Nanobody design against a xylose isomerase-like TIM barrel protein

The target is a xylose isomerase-like TIM barrel domain-containing protein from Eubacteriales, and the sequence used may be one domain of it. The site is almost all loops, mixing aromatic and nonpolar surfaces with acidic side chains. The binder is a 120-residue nanobody, numbered sequentially along its chain. All structures and binding effects here come from computation, not from experiment.

Target: MIDFAINVEMLYPGMDICEKIERVHAAGFQAIEFWGWQDKDLAKLKATCKHLGVKVRAFSGTGDWSLCDREHSGEYIDWIKKTIEVAKDLECDTLILFPNHFTPNGCADFRSKYSHEAMIANITATLTRLAPVLEAANMTVLLEPICNIGSDGGMSVTDTSVGADIVRAVGSPSVKLLCDVFHMQMMHGKLLQNITDNMDIVPYVHIADAPDRHEPGTGEIHFDYLLPQLKANGYDSTICFEYVPAGEAEEGFPAIKRLCDMLA

Starting nanobody: QVQLVESGGGLVQPGGSLRLSCAASGFDIRNFYMSWVRQAPGEGFEWVSSISSNGYRYDGDSAKGRFTTSRDDAKNTLYLQMSNLQPEDTGVYYCATTKVFFGIIIFTSWGQGTQVTVSS

Predicted starting complex, target first:
């Protein structure tokens, strides 16, 4: 059975996350996602989610170090261990990991330090070291390929097939792939084929339209074809809406709810 | 309550130096990217520089080679050391807490700013 979540980070800019959660819960969402935890009042967040019966479905696990940088793989792993404790406190079992961490200049760029092949090997090695920690903690991490448009070419894993190869090489039930259809459309297209070819390792799909990353229906992706076909091919896991509202946030919720109802 | 208070601005001649400070209260800056942002008269906001929770610095084009951002987490204070100031550096300088995502810089809490004026 497909379950739905909404990422609240880009909704209601400047608003406290707990108020954002109240707003999306009032609109009918029972599961949320957010980015990093460091700027959140975790006690208030936990209490709000418990009061409303809202699940924290996933949040970003990547901090200020990159998977593709083997020099700091120890610091990366230590950060994930700390983040696991936060996740447990929020009753969240899923973290989203980026190949390169984001920076004000785009992303941390390691092309002068490593070849592309070395970056892939570094990611694989760090995730392999992390796997037993995740397994012991009953945590899942999702590697998310990210398009290069916002990083001037510095993102180490941009293609779904490369991300899938890494996840399969790690070979842990705790290390899976996130398919973000916005990033996929911006890099290679073939959205349905890439997800269905990797269905066994993709428990989580991000949805936003392209090229402007707004609500479904504002761009070029044919969601009325894509989503029913994913379901028909046996997708039974999470779909999370992560987008920049084109206008006021509430104006976009009907389009999202229509897609959720279509897949029910 | 979250507050950011900038200080250290003033009038300097071209080629001069200033050190800006940003005192934070109501939260610990150690958990945040901290940024300097400026606004020249009649212009929009321009990102000047950021420093991560781990001390890594990221500079905008205007800051490279001339400005150095630093943080003292024990004092809950952000600094901007500016050198070789030119008239185009005139503006109000703001301290802000920052998130970064996919090439987007999001400024979440702001100070009231401190005026820097560079003129002969």
């Amino acid at each position: 059975m497909i379950d739905f979540a909404i990422n609240v980070e880009m909704l209601y800019p400047g608003m406290d996350i707990c108020e954002k959660i109240e707003r999306v819960h009032a609109a009918g969402f029972q599961a949320i996602e957010f980015w990093g935890w460091q700027d959140k009042d975790l006690a208030k967040l936990k209490a709000t989610c418990k009061h409303l019966g809202v699940k924290v479905r996933a949040f970003s696990g990547t901090g200020d170090w990159s998977l593709c940088d083997r020099e700091h793989s120890g610091e990366y792993i230590d950060w994930i261990k700390k983040t696991i404790e936060v996740a447990k406190d929020l009753e969240c079992d899923t973290l989203i990991l980026f190949p390169n961490h984001f920076t004000p200049n785009g992303c941390a760029d390691f092309r002068s330090k490593y070849s592309h092949e070395a970056m892939i090997a570094n990611i694989t090695a760090t995730l392999t070291r992390l796997a037993p920690v995740l397994e012991a903690a009953n945590m899942t991490v999702l590697l998310e390929p990210i398009c290069n448009i916002g990083s001037d070419g510095g993102m180490s894993v941009t293609d779904t097939s490369v991300g899938a190869d890494i996840v399969r090489a790690v070979g842990s039930p705790s290390v899976k792939l996130l398919c973000d259809v916005f990033h996929m459309q911006m890099m290679h297209g073939k959205l349905l084929q890439n997800i269905t070819d990797n269905m066994d390792i993709v428990p989580y799909v991000h949805i936003a339209d392209a090229p402007d990353r707004h609500e479904p229906g504002t761009g070029e992706i044919h969601f009325d074809y894509l989503l029913p076909q994913l379901k028909a091919n046996g997708y039974d896991s999470t779909i999370c809406f992560e987008y920049v509202p084109a206008g006021e946030a509430e104006e976009g919720f009907p389009a999202i709810k229509r897609l959720c109802d279509m897949l029910a | 309550q979250v507050q950011l208070v900038e200080s250290g601005g003033g009038l300097v001649q071209p080629g001069g130096s200033l050190r800006l400070s940003c005192a934070a209260s109501g939260f610990d800056i150690r958990n945040f990217y901290m940024s300097w942002v400026r606004q020249a008269p009649g212009e929009g906001f321009e990102w000047v520089s950021s420093i991560s929770s781990n001390g890594y610095r990221y500079d905008g084009d205007s800051a490279k080679g001339r400005f150095t951002t630093s943080r003292d987490d024990a004092k809950n204070t952000l600094y901007l050391q500016m050198s070789n100031l030119q008239p185009e550096d005139t503006g109000v300088y703001y301290c802000a807490t920052t998130k970064v995502f996919f090439g987007i810089i999001i400024f979440t809490s702001w100070g009231q700013g401190t005026q820097v004026t560079v003129s002969s």

Each candidate is made from, and compared with, the best design so far, called the reference.

1. F32Y adds a hydroxyl to the binder's Phe32, a CDR1 residue resting against target Asp39. The change is expected to make little difference, and the reference stays. The candidate cannot be placed reliably on the target, so what the hydroxyl does here is unknown.

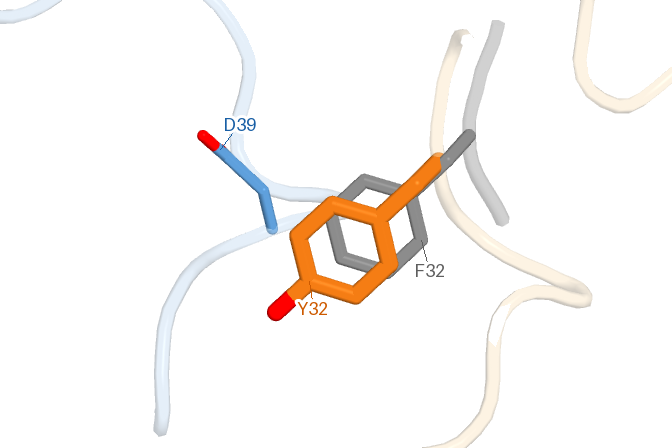
F32Y beside target Asp39, with the old side chain in gray, the new one in orange and target residues in blue. Only one of the repeated predictions is pictured each time, with dashes for its possible hydrogen bonds; the discussion ignores those that don't recur across predictions.

2. V100L lengthens the binder's Val100 in CDR3, which lies against the target loop of Phe102, Thr103 and Pro104. This is expected to hurt and is dropped. Leucine may suit that loop less well than compact, beta-branched valine, but there is no dependable pose to check the idea against.

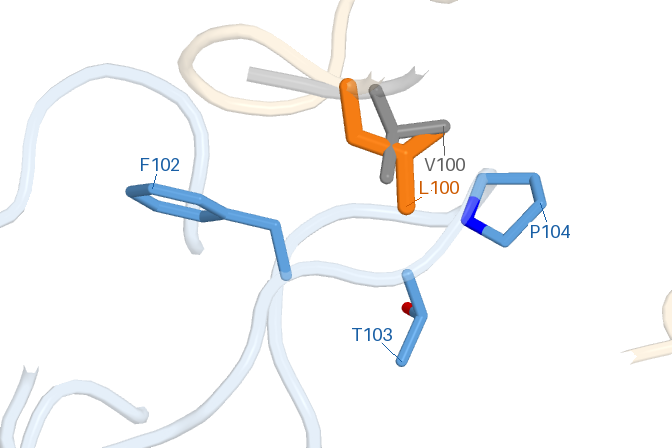
V100L with target Phe102, Thr103 and Pro104.

3. F32Y, N54D, F102L and I106A come together. The binder's Phe32 touches target Asp39, its Asn54 (CDR2) touches Trp65, and its Ile106 (CDR3) touches Trp35. Its Phe102, also in CDR3, sits among target Phe102, Ile146, Cys147, Gly150, Phe182 and His183. The set is expected to hurt, so none of it is kept. The pose is uncertain, and no single change can be blamed, though a new carboxylate near target Asp64 is one possible cost.

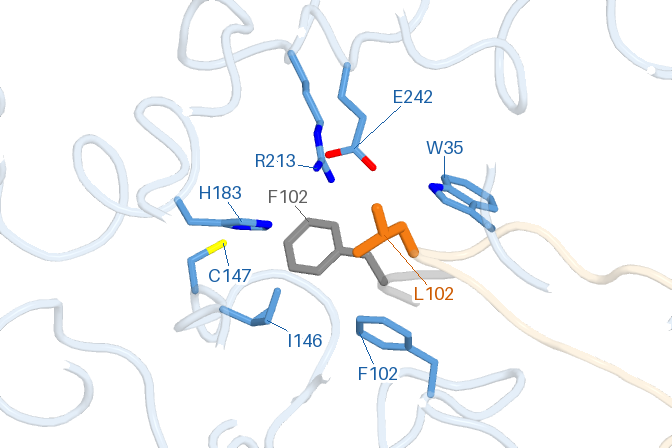
F102L with target residues including Phe102, Ile146, Cys147 and His183.

4. F101L replaces a CDR3 ring that contacts target Trp35, Phe102 and Arg213 with a branched aliphatic side chain. It is expected to hurt, and the starting design remains the reference. With no trustworthy placement for this candidate, the contacts offer no explanation.

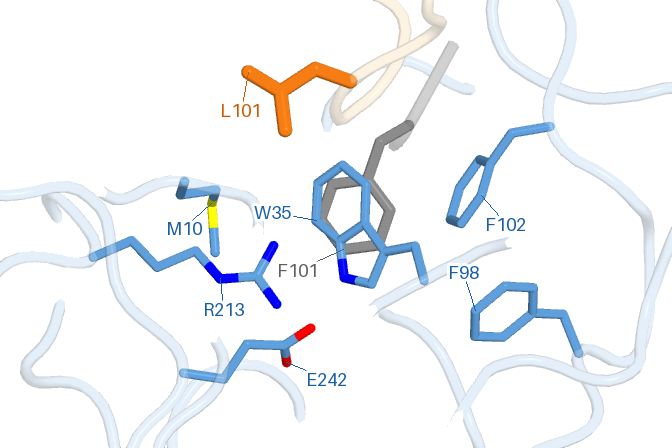
F101L with target residues including Trp35, Phe102 and Arg213.

5. N54S and Y56F both alter CDR2, where Asn54 leans on target Trp65 and Tyr56 only grazes Trp65 and His72. The pair is expected to help and becomes the reference. Ser54 now sits against target Asp64, hydrogen bonding to it through both side chain and backbone, while Phe56 settles on Asp64 and Trp65. A small donor for the acid and a plain ring for the tryptophan are a plausible match, although the credit cannot be divided.

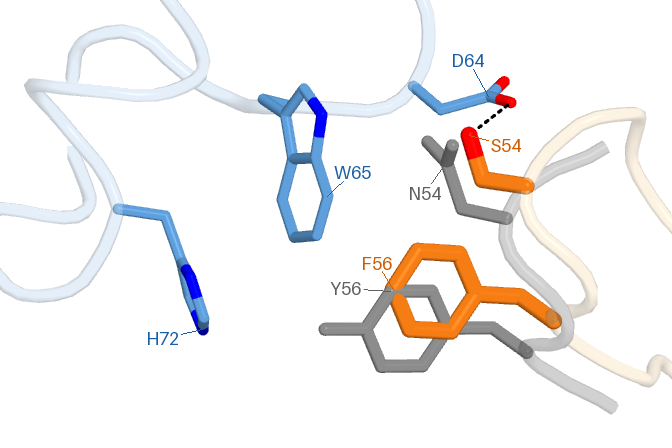
N54S and Y56F with target Asp64, Trp65 and His72.

6. F101G removes the side chain of the binder's Phe101, which in the current reference contacts target Trp35, Phe98 and Phe102. This is expected to help a great deal and is carried forward. Gly101 only brushes target Trp35 and Phe102, but the binder's Ile104 gains contact with Trp35. Since leucine fared badly here, the likely benefit is relief from crowding, or backbone freedom that lets CDR3 settle differently.

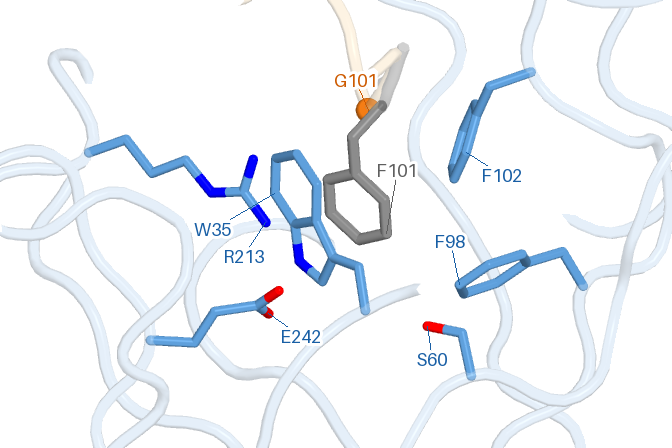
F101G with target residues including Trp35, Phe98 and Phe102.

7. I106V trims a carbon from the binder's Ile106, now nestled against target Met10 and Trp35. The shorter residue is expected to hurt, so isoleucine stays. Val106 makes no lasting contact with the target, which suggests that this hydrophobic patch needs the reach of isoleucine.

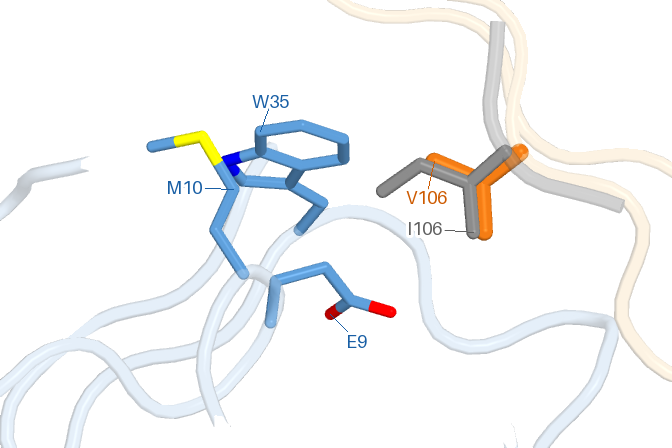
I106V with target Glu9, Met10 and Trp35.

8. T108D puts an acid near the end of CDR3, where Thr108 hardly reaches target Gly14. It is expected to help, giving a new reference. Asp108 lies against Gly14 and hydrogen bonds to its backbone. A carboxylate is a good acceptor for a backbone NH, and that probably outweighs having the like charge of target Asp39 nearby.

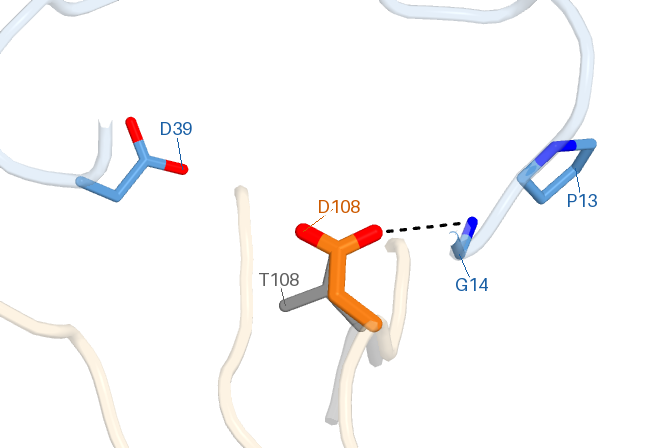
T108D with target Pro13, Gly14 and Asp39.

9. F32Y, S53P, D59S and F102S span all three CDRs. Beforehand, the binder's Phe32 rests on target Asp39, Ser53 hydrogen bonds to Asp64, and the backbone of Asp59 bonds to Asn105. The binder's Phe102 contacts target Phe102, Ile146, Cys147, Phe182, His183 and Arg213. Together the changes are expected to help, and all four are kept. Tyr32 adds a hydrogen bond to the Asp39 backbone, Pro53 only skims Gln38 and Asp64, and Ser59 preserves the Asn105 bond. Ser102 still touches target Phe102 and bonds to Arg213 through its backbone. The binder's Ile104 moves from Met10 and Trp35 to Arg213, and Asp108 is no longer close to Asp39. New polar contacts and less repulsion may offset the lost packing, but no one change can claim the gain, and F32Y alone was neutral earlier.

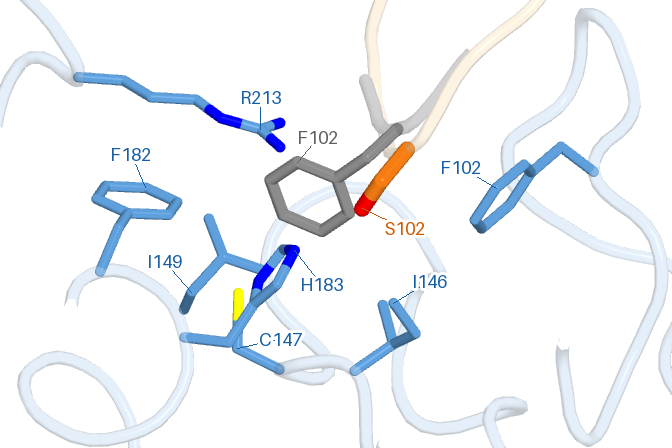
F102S with target residues including Phe102, Ile146, His183 and Arg213.

10. P53F places a large ring in CDR2, where Pro53 makes only glancing contact with target Gln38 and Asp64. Binding is expected to stay about the same, and proline is retained. Phe53 lies against Gln38, but the binder's Asn31 loses its own contact with that residue, so the two effects may cancel.

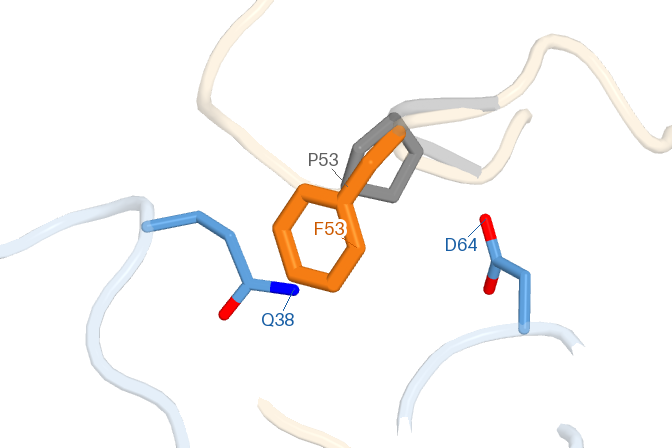
P53F with target Gln38 and Asp64.

11. S52D swaps an acid for the binder's Ser52, a CDR2 residue that hydrogen bonds to target Asp64. This is expected to hurt and is discarded. Asp52 finds no stable partner, and the binder loses the Ser54 backbone bond to Asp64, the Tyr32 bond to Asp39 and the Asn31 contact with Gln38. Its Tyr33 picks up a bond to Asp64 and its Ser50 meets Pro104, while its Lys99 nears the like charge of target Lys20. Replacing a donor with a carboxylate that repels Asp64 probably shifts the whole fit.

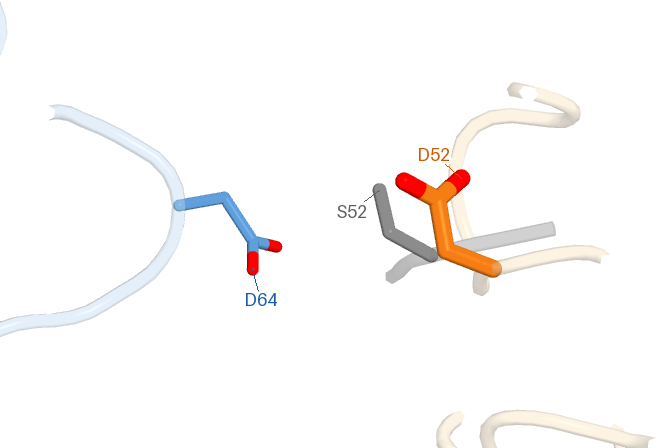
S52D with target Asp64.

12. D108E lengthens the binder's acid that touches target Gly14 and bonds to its backbone. No real difference is expected, so Asp108 stays. Glu108 makes the same contacts, suggesting that the carboxylate matters more than its exact reach.

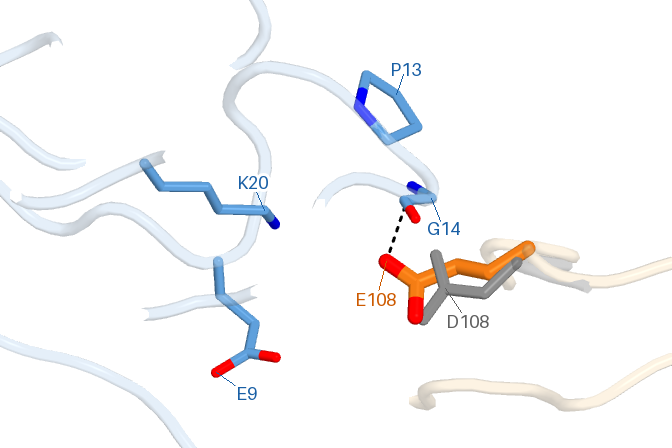
D108E with target Glu9, Pro13, Gly14 and Lys20.

13. F56S, S59D, V100L and I106L are combined. The binder's Phe56 covers target Asp64 and Trp65, the Ser59 backbone bonds to Asn105, Val100 lies along Phe102 to Pro104, and Ile106 meets Met10 and Trp35. The combination is expected to hurt and is not adopted. Asp59 and Leu100 keep the old contacts, but Ser56 has no steady hold and Leu106 only grazes Glu9 and Met10. The Ser52 bond and the Ser54 backbone bond to Asp64 also disappear, while Tyr33, Ser50 and Lys99 shift as in candidate 11. Lost packing at binder positions 56 and 106 is a plausible cause, though V100L also fared badly alone.

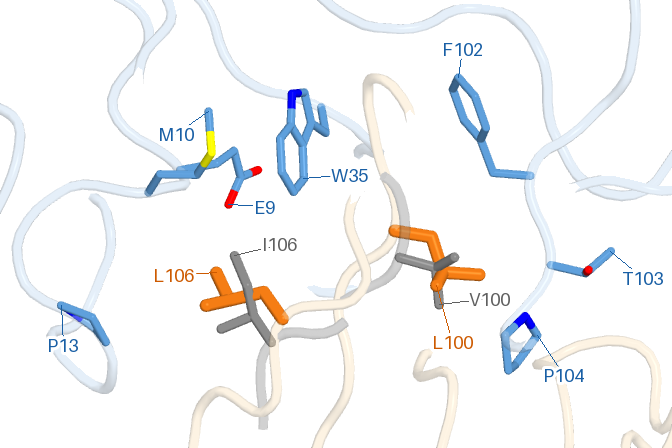
V100L and I106L with target residues including Met10, Trp35, Phe102 and Pro104.

14. Y58P replaces the CDR2 tyrosine lying across target Thr103 and Pro104. It is expected to hurt, leaving the reference unchanged. Pro58 reaches only Pro104, binder Phe56 leaves Trp65, and the Ser59 bond to Asn105 is lost. The binder's Ser102 gains bonds to His183 and Arg213, and its Ile104 meets Met10, but this evidently does not compensate. Proline probably both covers less surface and distorts the strand.

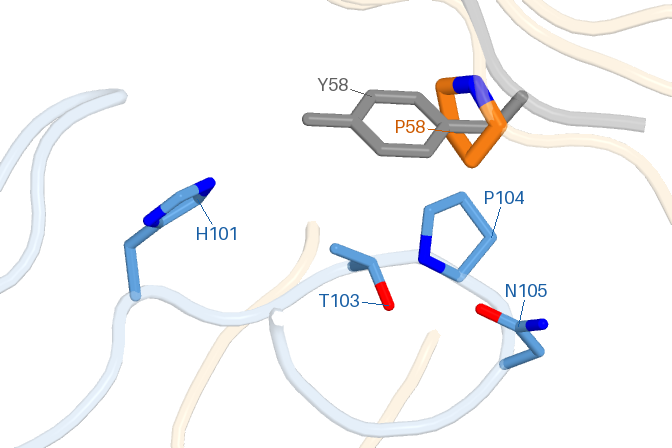
Y58P with target His101, Thr103, Pro104 and Asn105.

The best design overall is candidate 9, carrying F32Y, S53P, N54S, Y56F, D59S, F101G, F102S and T108D. It is predicted to bind far better than the start, with a confidently modelled interface.

Final nanobody: QVQLVESGGGLVQPGGSLRLSCAASGFDIRNYYMSWVRQAPGEGFEWVSSISPSGFRYSGDSAKGRFTTSRDDAKNTLYLQMSNLQPEDTGVYYCATTKVGSGIIIFDSWGQGTQVTVSS

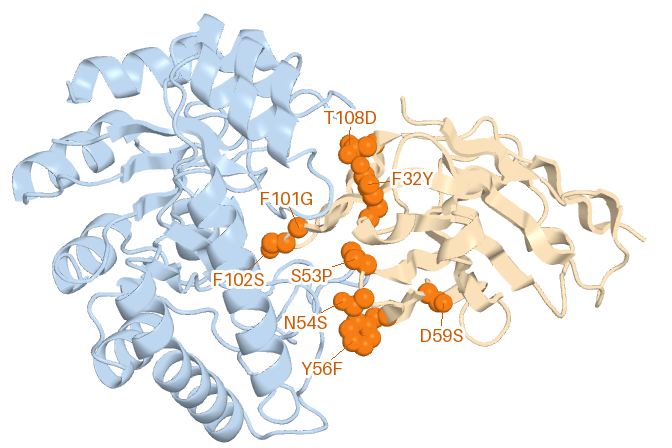
The whole final complex, with the target in pale blue, the binder in pale orange and side chains that differ from the start as orange spheres.

For this target, the predictions favor small hydrogen bond donors at binder positions 52 and 54 facing Asp64, with a phenyl ring at 56 against Trp65. The target's Phe102 to Asn105 loop is held by the binder's Tyr58 and Val100, along with Tyr33, Trp47 and Ile105, which were never varied. Lys99, also unvaried, forms salt bridges to target Glu9 and Asp39.

In CDR3, the predictions favor glycine at 101, isoleucine at 106 for target Met10 and Trp35, and either acid at 108 for the Gly14 backbone. Tyr32 and Ser102 are supported only as part of a group, and position 53 accepts proline or phenylalanine. They argue against an acid at 52, proline at 58, leucine at 100, bulk at 101 and a shorter side chain at 106.